A methionine on a short strand, surrounded by proline, isoleucine and leucine side chains, marked the site on this target, a DUF3578 domain-containing protein from Klosneuvirinae. The sequence shown may be only one domain of that protein, and the binder was a helical miniprotein of 89 residues. All structures and binding outcomes described here came from computation, not from measurement.

Target sequence: MSKYIFDNSLQGKHKSFDQCMFDKYDTPAREKIKAALGDFIRDNPDQYKQDFVITEEDYKYKYIEIQVCASWTGDKFPYENVFVYERKGHYDEDTLFITLDRNMTHGYVFDAKSFKGSKPRRFKKYSREFVYDIPWNKIMPILVSKLTPNIIKLY

Starting binder sequence: MSKKEELEEKLAEAQALYEEYKGYFTDDQRAAVEDLMKQIAEKGASGELTYDEAIVAAQHLLFVMRKAVEDVDPEISEKLLTIGEYLNS

The predicted pose of the binder on its target:
């Protein structure tokens, strides 16, 4: 494990200490969303871009990116705001984000436009991670059990 | 007032605004709001929805309503936002 907590460089951000938690939740979350949305989405063939491509022609969003907040247990959200890591800040405005709790029962839907032009903040006092905060009025809360393409399109 | 009674009061306020403004909604928006209101009323009464789940459902319907009226009546959109902020407090 590197000493990257004390490294002030924004280049080469280190995520090794959270990698196991991310991998544990990312795959099941992607599978749950694929099951809920079916043919409305497909896997993005570009491994360096968003998780899914939206297949519906003429819909205003083209991509979906899944995030899991592992510290969110499904009750009160554990942070002041939902956030997006700075490294995802370059995604096009036609990207929807879905942030899920660790059990994938609750979600927050918002778009990349919700944080464009905002200034990122340091995630934690001693972190090299920067985030964009998402205003609550830009977030559509959902119950994952009710998620359908028609629910997504209400955004 | 209990948290449950506060939720019921705010949902009644939201429902009154929905009935007044539903003419500006799309069919999908009306269906979503009416389904969410029905679920909160029925499953909240039966205990099938927890308080936290009812809050998520309420915030969801408030989002749909704000979206439907944001270009029609900004004052109503702000009132709906205030209701949502109250429910999160």
């Amino acid at each position: 494990m590197s000493k990257y907590i004390f490294d002030n460089s924004l280049q080469g951000k280190h995520k090794s200490f959270d990698q196991c938690m991310f991998d544990k939740y990312d795959t099941p979350a992607r599978e749950k969303i694929k099951a809920a949305l079916g043919d409305f989405i497909r896997d993005n063939p570009d491994q360096y871009k968003q998780d899914f491509v939206i297949t519906e022609e003429d819909y205003k969003y083209k991509y979906i990116e899944i995030q899991v907040c592992a510290s969110w247990t499904g009750d009160k959200f554990p942070y002041e705001n939902v956030f997006v890591y700075e490294r995802k800040g370059h995604y096009d405005e036609d990207t929807l984000f879905i942030t899920l709790d660790r059990n994938m029962t609750h979600g927050y839907v918002f778009d990349a436009k919700s944080f464009k032009g905002s200034k990122p903040r340091r995630f934690k006092k001693y972190s090299r991670e920067f985030v964009y905060d998402i205003p609550w009025n830009k977030i559509m809360p959902i119950l994952v059990s009710k998620l359908t393409p028609n629910i997504i399109k209400l955004y | 007032m209990s948290k449950k009674e506060e939720l019921e009061e705010k949902l009644a306020e939201a429902q009154a605004l929905y009935e007044e403004y539903k003419g500006y909604f799309t069919d999908d928006q009306r269906a979503a709001v009416e389904d969410l209101m029905k679920q909160i009323a029925e499953k909240g009464a039966s205990g099938e929805l927890t308080y936290d789940e009812a809050i998520v459902a309420a915030q969801h319907l408030l989002f749909v309503m704000r979206k439907a009226v944001e270009d029609v009546d900004p004052e109503i959109s702000e009132k709906l936002l205030t209701i949502g902020e109250y429910l999160n407090s």

That methionine was the target's Met140. The starting binder laid its third helix across the strand, with Val56, Gln59, His60 and Phe63 facing the target. Each variant was built on the best design so far, the current lead, and compared with it.

The first variant carried Ile76Phe, in the binder's fourth helix, where the isoleucine had no steady contact with the target. The result was a predicted loss, and the complex could not be modelled with confidence. The contacts offered no explanation, though a bulky ring may have disturbed the binder's own packing.

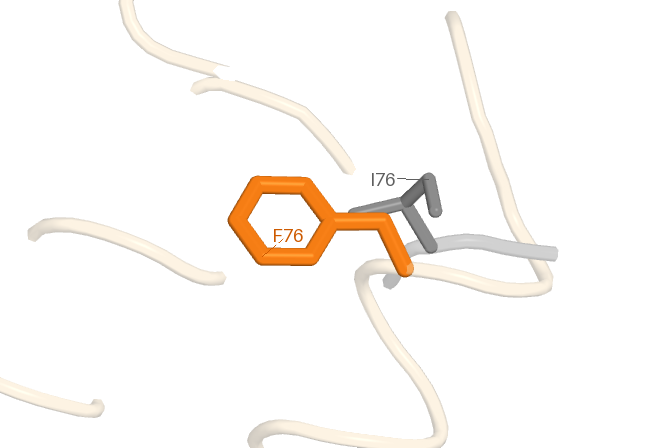
Ile76Phe, with the old side chain gray and the new one orange; target residues, blue in these close-ups, are too distant to be drawn here. In every panel, a dashed line is a polar contact in that particular model; the description keeps to bonds found in a majority of the models.

Next, Ile76Phe was paired with Tyr24His in the first helix. Neither original residue had touched the target consistently. Predicted affinity decreased, again without a reliable binding arrangement. Since Ile76Phe had fared similarly alone, this said little about the histidine.

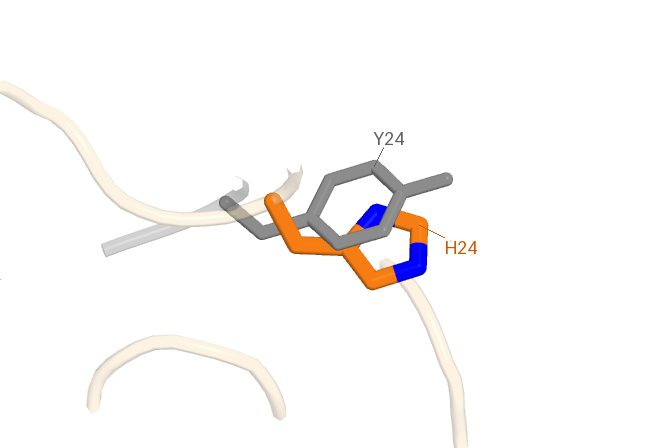
Tyr24His, with no target residue near enough to draw.

His60Phe altered the middle of the third helix, where the histidine rested against the target's Met140, Pro141 and Ile151. It brought a large predicted gain and became the current lead. The phenylalanine kept Met140 and Ile151 and reached Leu154 in place of Pro141. The binder's Gln29 and Val33 also met Leu154, while Ala32 moved from that residue to the target's Asn150. Histidine has ring nitrogens that are costly to bury without hydrogen-bond partners, so a wholly nonpolar ring probably suited this greasy patch better.

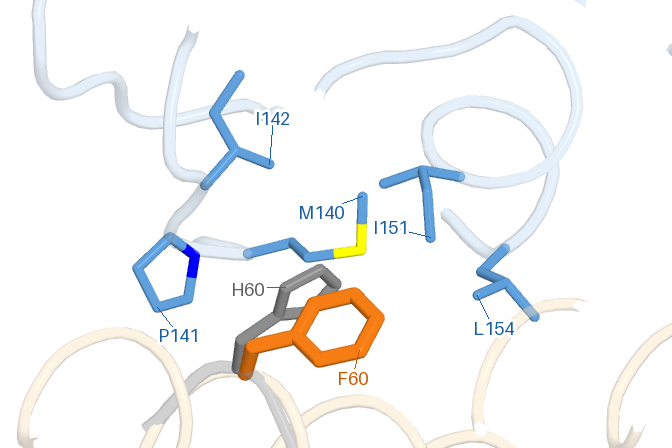
His60Phe beside the target's Met140, Pro141, Ile142, Ile151 and Leu154.

Val56Ile and Arg66Phe were then tried together. The valine lay against the target's Pro141, Ile142 and Leu143, and the arginine hydrogen-bonded to the backbone of its Asn137. The pair was predicted to impair binding severely. Isoleucine kept the valine's partners and added the target's His106, whereas phenylalanine only grazed Asn137. Losing the hydrogen bond was a plausible cause, but crowding at position 56 could not be excluded.

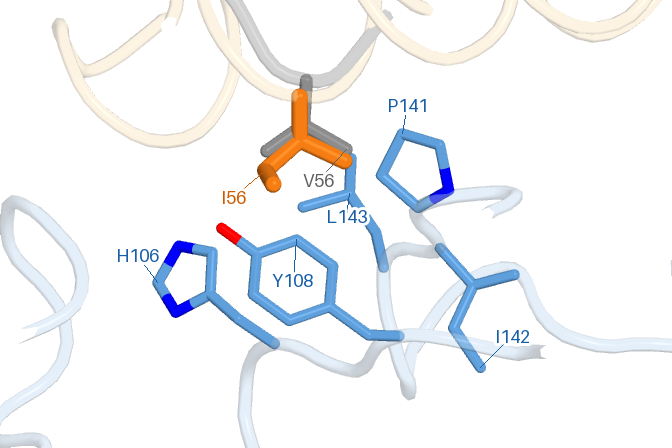
Val56Ile among the target's His106, Tyr108, Pro141, Ile142 and Leu143.

Another variant combined Asp52Ser with Phe63Met. The aspartate sat against the target's Asp75, and the phenylalanine covered its Lys138, Ile139, Met140 and Tyr155. Predicted affinity fell steeply, and no dependable model of the complex emerged. Trading a broad ring for a flexible chain may have weakened the packing, although the two effects could not be separated here.

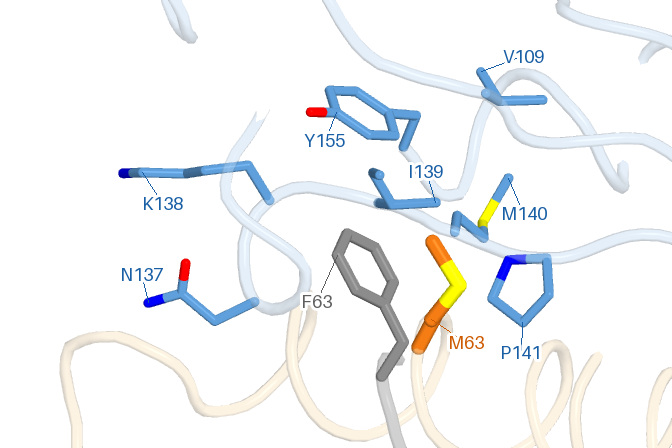
Phe63Met laid onto the earlier design's pose, near the target's Val109, Asn137 through Pro141, and Tyr155.

Val56Pro with Phe63Tyr changed both the valine over the target's Pro141 to Leu143 and the ring over its Lys138 to Met140 and Tyr155. A large predicted loss followed. The binder shifted, with proline touching only the target's His106 and Leu143, and tyrosine keeping all the ring's partners except Lys138. Contacts from the binder's Ala32, Val33 and Leu36 disappeared. Proline lacks the backbone hydrogen that holds a helix together, making it a likely culprit, but the tyrosine's hydroxyl may also have contributed.

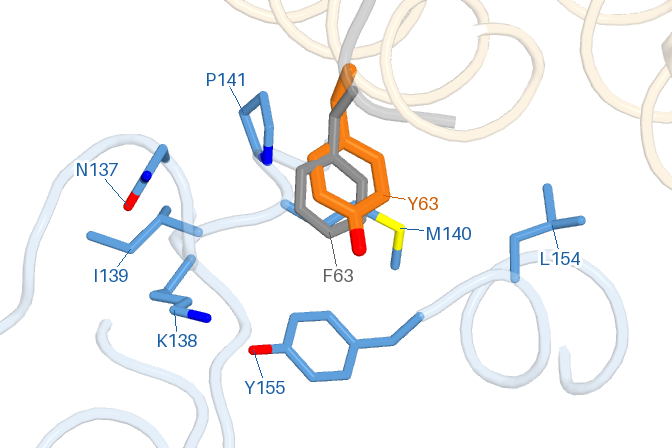
Phe63Tyr near the target's Asn137 through Pro141, Leu154 and Tyr155.

Leu17Gln and Tyr24His both fell in the first helix, at positions with no steady target contact. Together they were predicted to improve binding, and this variant became the current lead, retaining Phe60. Neither new residue engaged the target, yet the binder settled differently. Its Lys3 formed a salt bridge with the target's Asp75, its Asp52 met Leu143, and its Glu53 met Lys146, while Gln29, Ala32 and Val33 gave up their contacts with Leu154 and Asn150. The effect was presumably indirect, perhaps through the packing of the helices, and neither replacement could be credited alone.

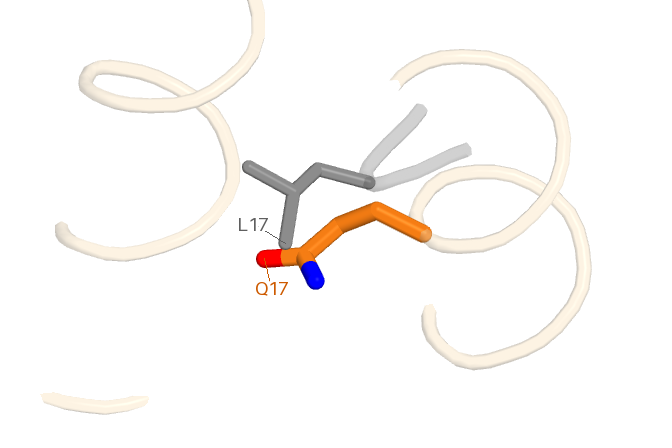
Leu17Gln, with the old binder laid onto the new pose and no target residue close enough to draw.

Lys79Arg and Ser89Gly came next. The lysine, in the fourth helix, leaned on the target's Leu154 and hydrogen-bonded to its backbone, and the terminal serine hydrogen-bonded to the target's Lys146. Predicted affinity decreased sharply, leaving the binder's placement uncertain. Arginine keeps the charge but has a wider tip, and glycine has no hydroxyl to offer, so either might have upset a polar contact.

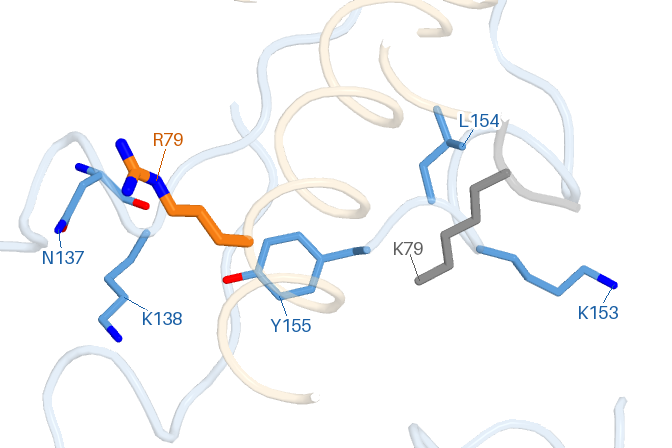
Lys79Arg laid onto the earlier design's pose, near the target's Asn137, Lys138, Lys153, Leu154 and Tyr155.

Glu13Gln and His24Phe involved first-helix residues that made no lasting contact with the target. This variant suffered a large predicted loss and could not be placed confidently. The contacts did not account for it.

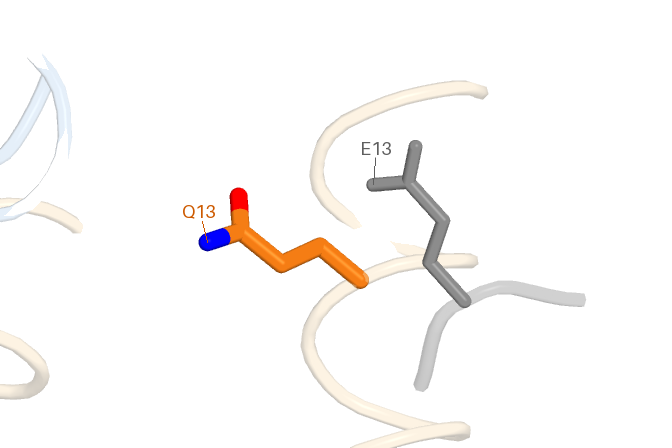
Glu13Gln laid onto the earlier design's pose, with no target residue within drawing range.

Phe63Met was then tested by itself, replacing a ring that now lay on the target's Ile139, Met140 and Tyr155. It was predicted to impair binding greatly. The methionine left all of those partners for the target's Trp136 and Pro141. The binder's Val56 also lost Ile142 and Leu143, and its Lys79 lost the hydrogen bond to Leu154. Hydrophobicity alone was evidently insufficient, and the flat, rigid ring probably helped seat the neighboring contacts too.

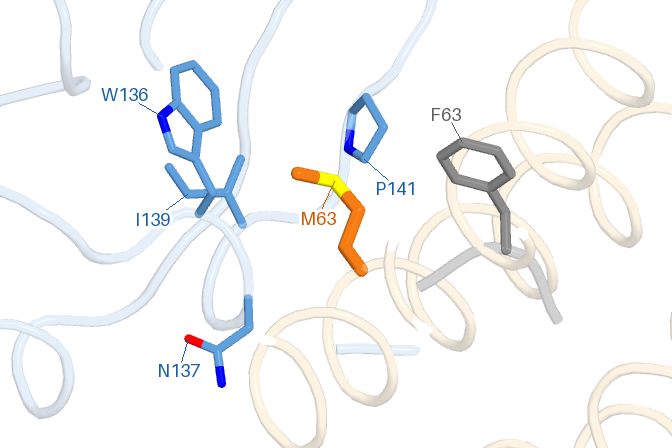
Phe63Met, with the old binder laid onto the new pose, near the target's Trp136, Asn137, Ile139 and Pro141.

Gln59Glu was combined with Lys67Arg. The glutamine touched the target's Pro141, while the lysine hydrogen-bonded to the backbone of its Tyr155 and lay near the like charge of its Lys60. Predicted affinity was essentially unchanged, and the current lead stayed. Glutamate still touched Pro141, and arginine rested on Tyr155 without the hydrogen bond, still close to the target's Lys60. Both positions seemed to tolerate similar side chains, unless opposing effects had cancelled.

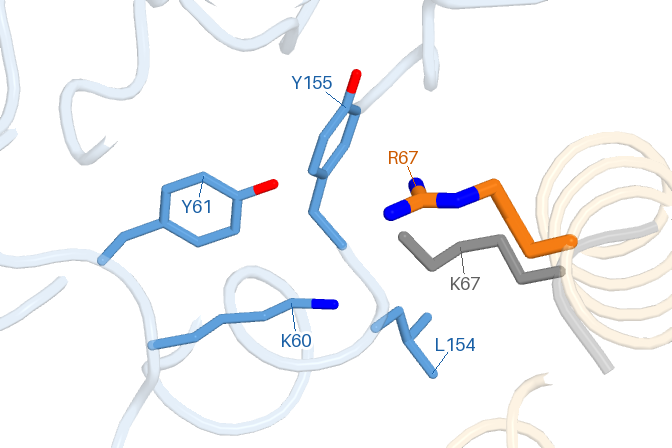
Lys67Arg near the target's Lys60, Tyr61, Leu154 and Tyr155.

Phe60Ala removed the binder's ring from the target's Met140, Ile151 and Leu154. The predicted loss was large. Alanine scarcely reached Met140 and Pro141, and the binder shifted, abandoning the Lys3 salt bridge and the contacts of Asp52 with Leu143 and Glu53 with Lys146. Its Ala32 and Val56 picked up the target's Leu154 and Pro141, but its Lys43 came near the like-charged Lys146. Taken with the histidine comparison, this suggested that position 60 needed both bulk and a nonpolar surface.

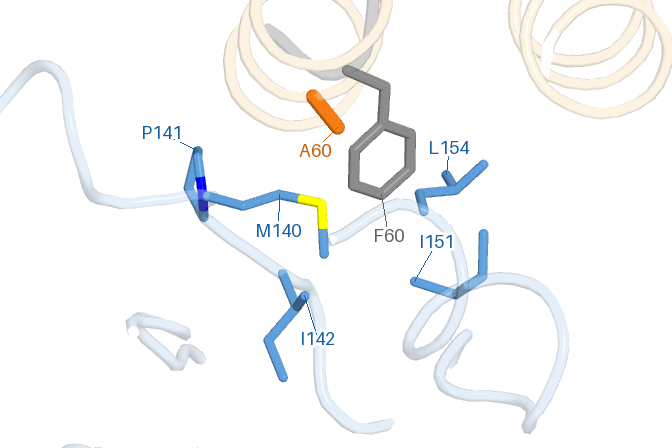
Phe60Ala beside the target's Met140, Pro141, Ile142, Ile151 and Leu154.

Tyr86Lys replaced a fourth-helix residue that lay against the target's Lys146 and Ile151 and made a backbone hydrogen bond with Lys146. Predicted affinity dropped markedly. The new lysine found no steady partner, and the binder moved, losing the same Lys3, Asp52 and Glu53 contacts. Its Gln29 met the target's Leu154 and its Gln39 hydrogen-bonded to Lys146, but its Asp52 approached the negative Asp75. Lysine probably covered Ile151 poorly and was repelled by Lys146.

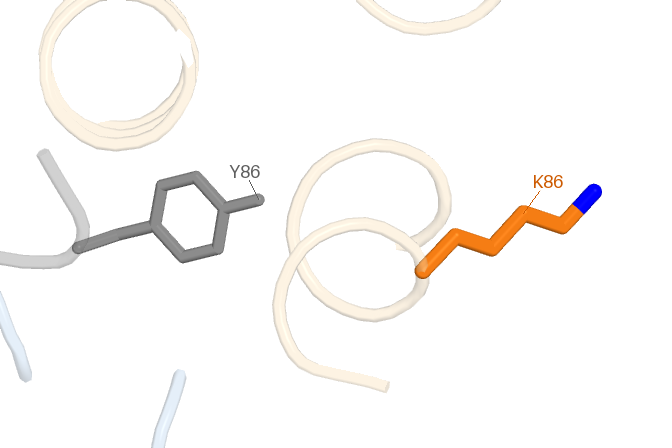
Tyr86Lys, with the old binder laid onto the new pose and no target residue near enough to show.

Lys79Ile changed the residue that both touched the target's Leu154 and hydrogen-bonded to its backbone. On its own, it was predicted to impair binding substantially. Isoleucine still touched Leu154 but could not donate a side-chain hydrogen bond, and the binder's Val56 and Ile83 lost Ile142 and Leu154, respectively. A polar partner for that backbone appeared to matter more than a greasier side chain.

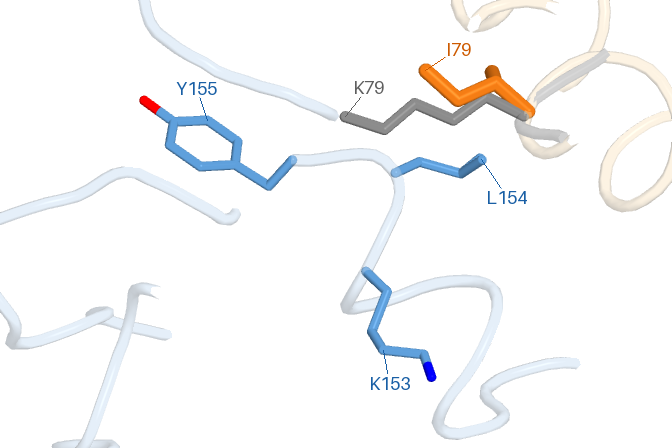
Lys79Ile near the target's Lys153, Leu154 and Tyr155.

Val64Gln and Arg66Lys replaced a valine that just brushed the target's Leu154 and an arginine that touched Asn137 and hydrogen-bonded to its backbone. Predicted affinity stayed about level, so neither was carried forward. Lysine preserved the bond to Asn137. The binder's Gln64 and Lys67 both hydrogen-bonded to the Leu154 backbone as Lys79 let go, suggesting that other donors could fill that role.

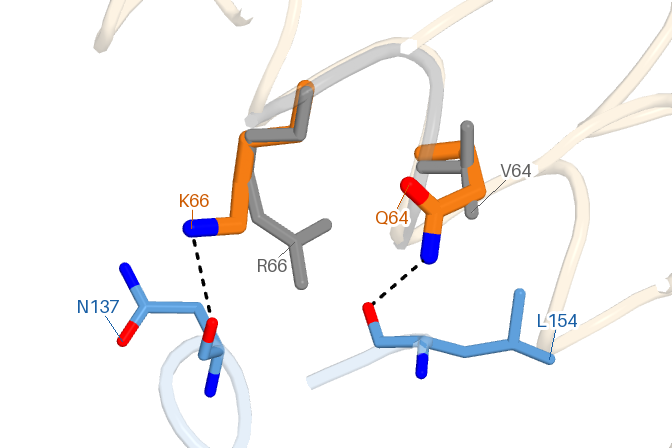
Arg66Lys and Val64Gln with the target's Asn137 and Leu154.

The best design overall carried Leu17Gln, Tyr24His and His60Phe. It showed a large predicted gain over the start, and its interface was modelled with confidence.

Final binder sequence: MSKKEELEEKLAEAQAQYEEYKGHFTDDQRAAVEDLMKQIAEKGASGELTYDEAIVAAQFLLFVMRKAVEDVDPEISEKLLTIGEYLNS

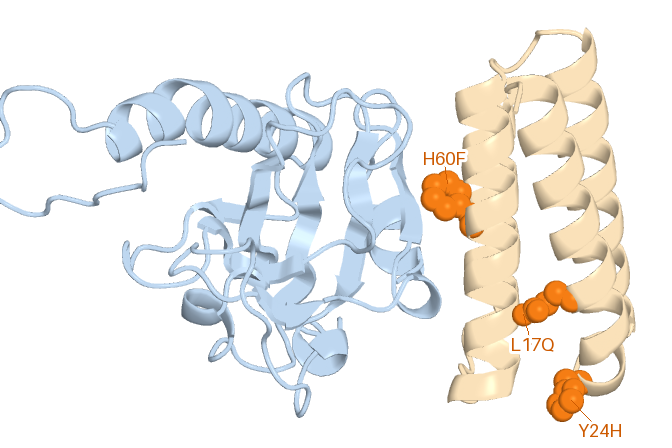
The final complex, with the target pale blue, the binder pale orange and the side chains that differ from the start as orange spheres.

For this target, the predictions favored aromatic side chains over the hydrophobic surface: the binder's Phe60 on Met140, Ile151 and Leu154, its Phe63 on Ile139, Met140 and Tyr155, and its Tyr86 on Lys146 and Ile151. Around these, they favored hydrogen-bond donors for the target's backbone, namely Lys79 at Leu154 and, less certainly, arginine or lysine at position 66 for Asn137. Valine remained the best-supported choice at binder position 56, while positions 59, 64 and 67 appeared more tolerant.

The predictions argued against a small or polar residue at binder position 60, methionine at 63, isoleucine at 79, lysine at 86 and, probably, proline within the third helix. They also favored care away from the interface, where replacements accompanied both predicted gains and losses.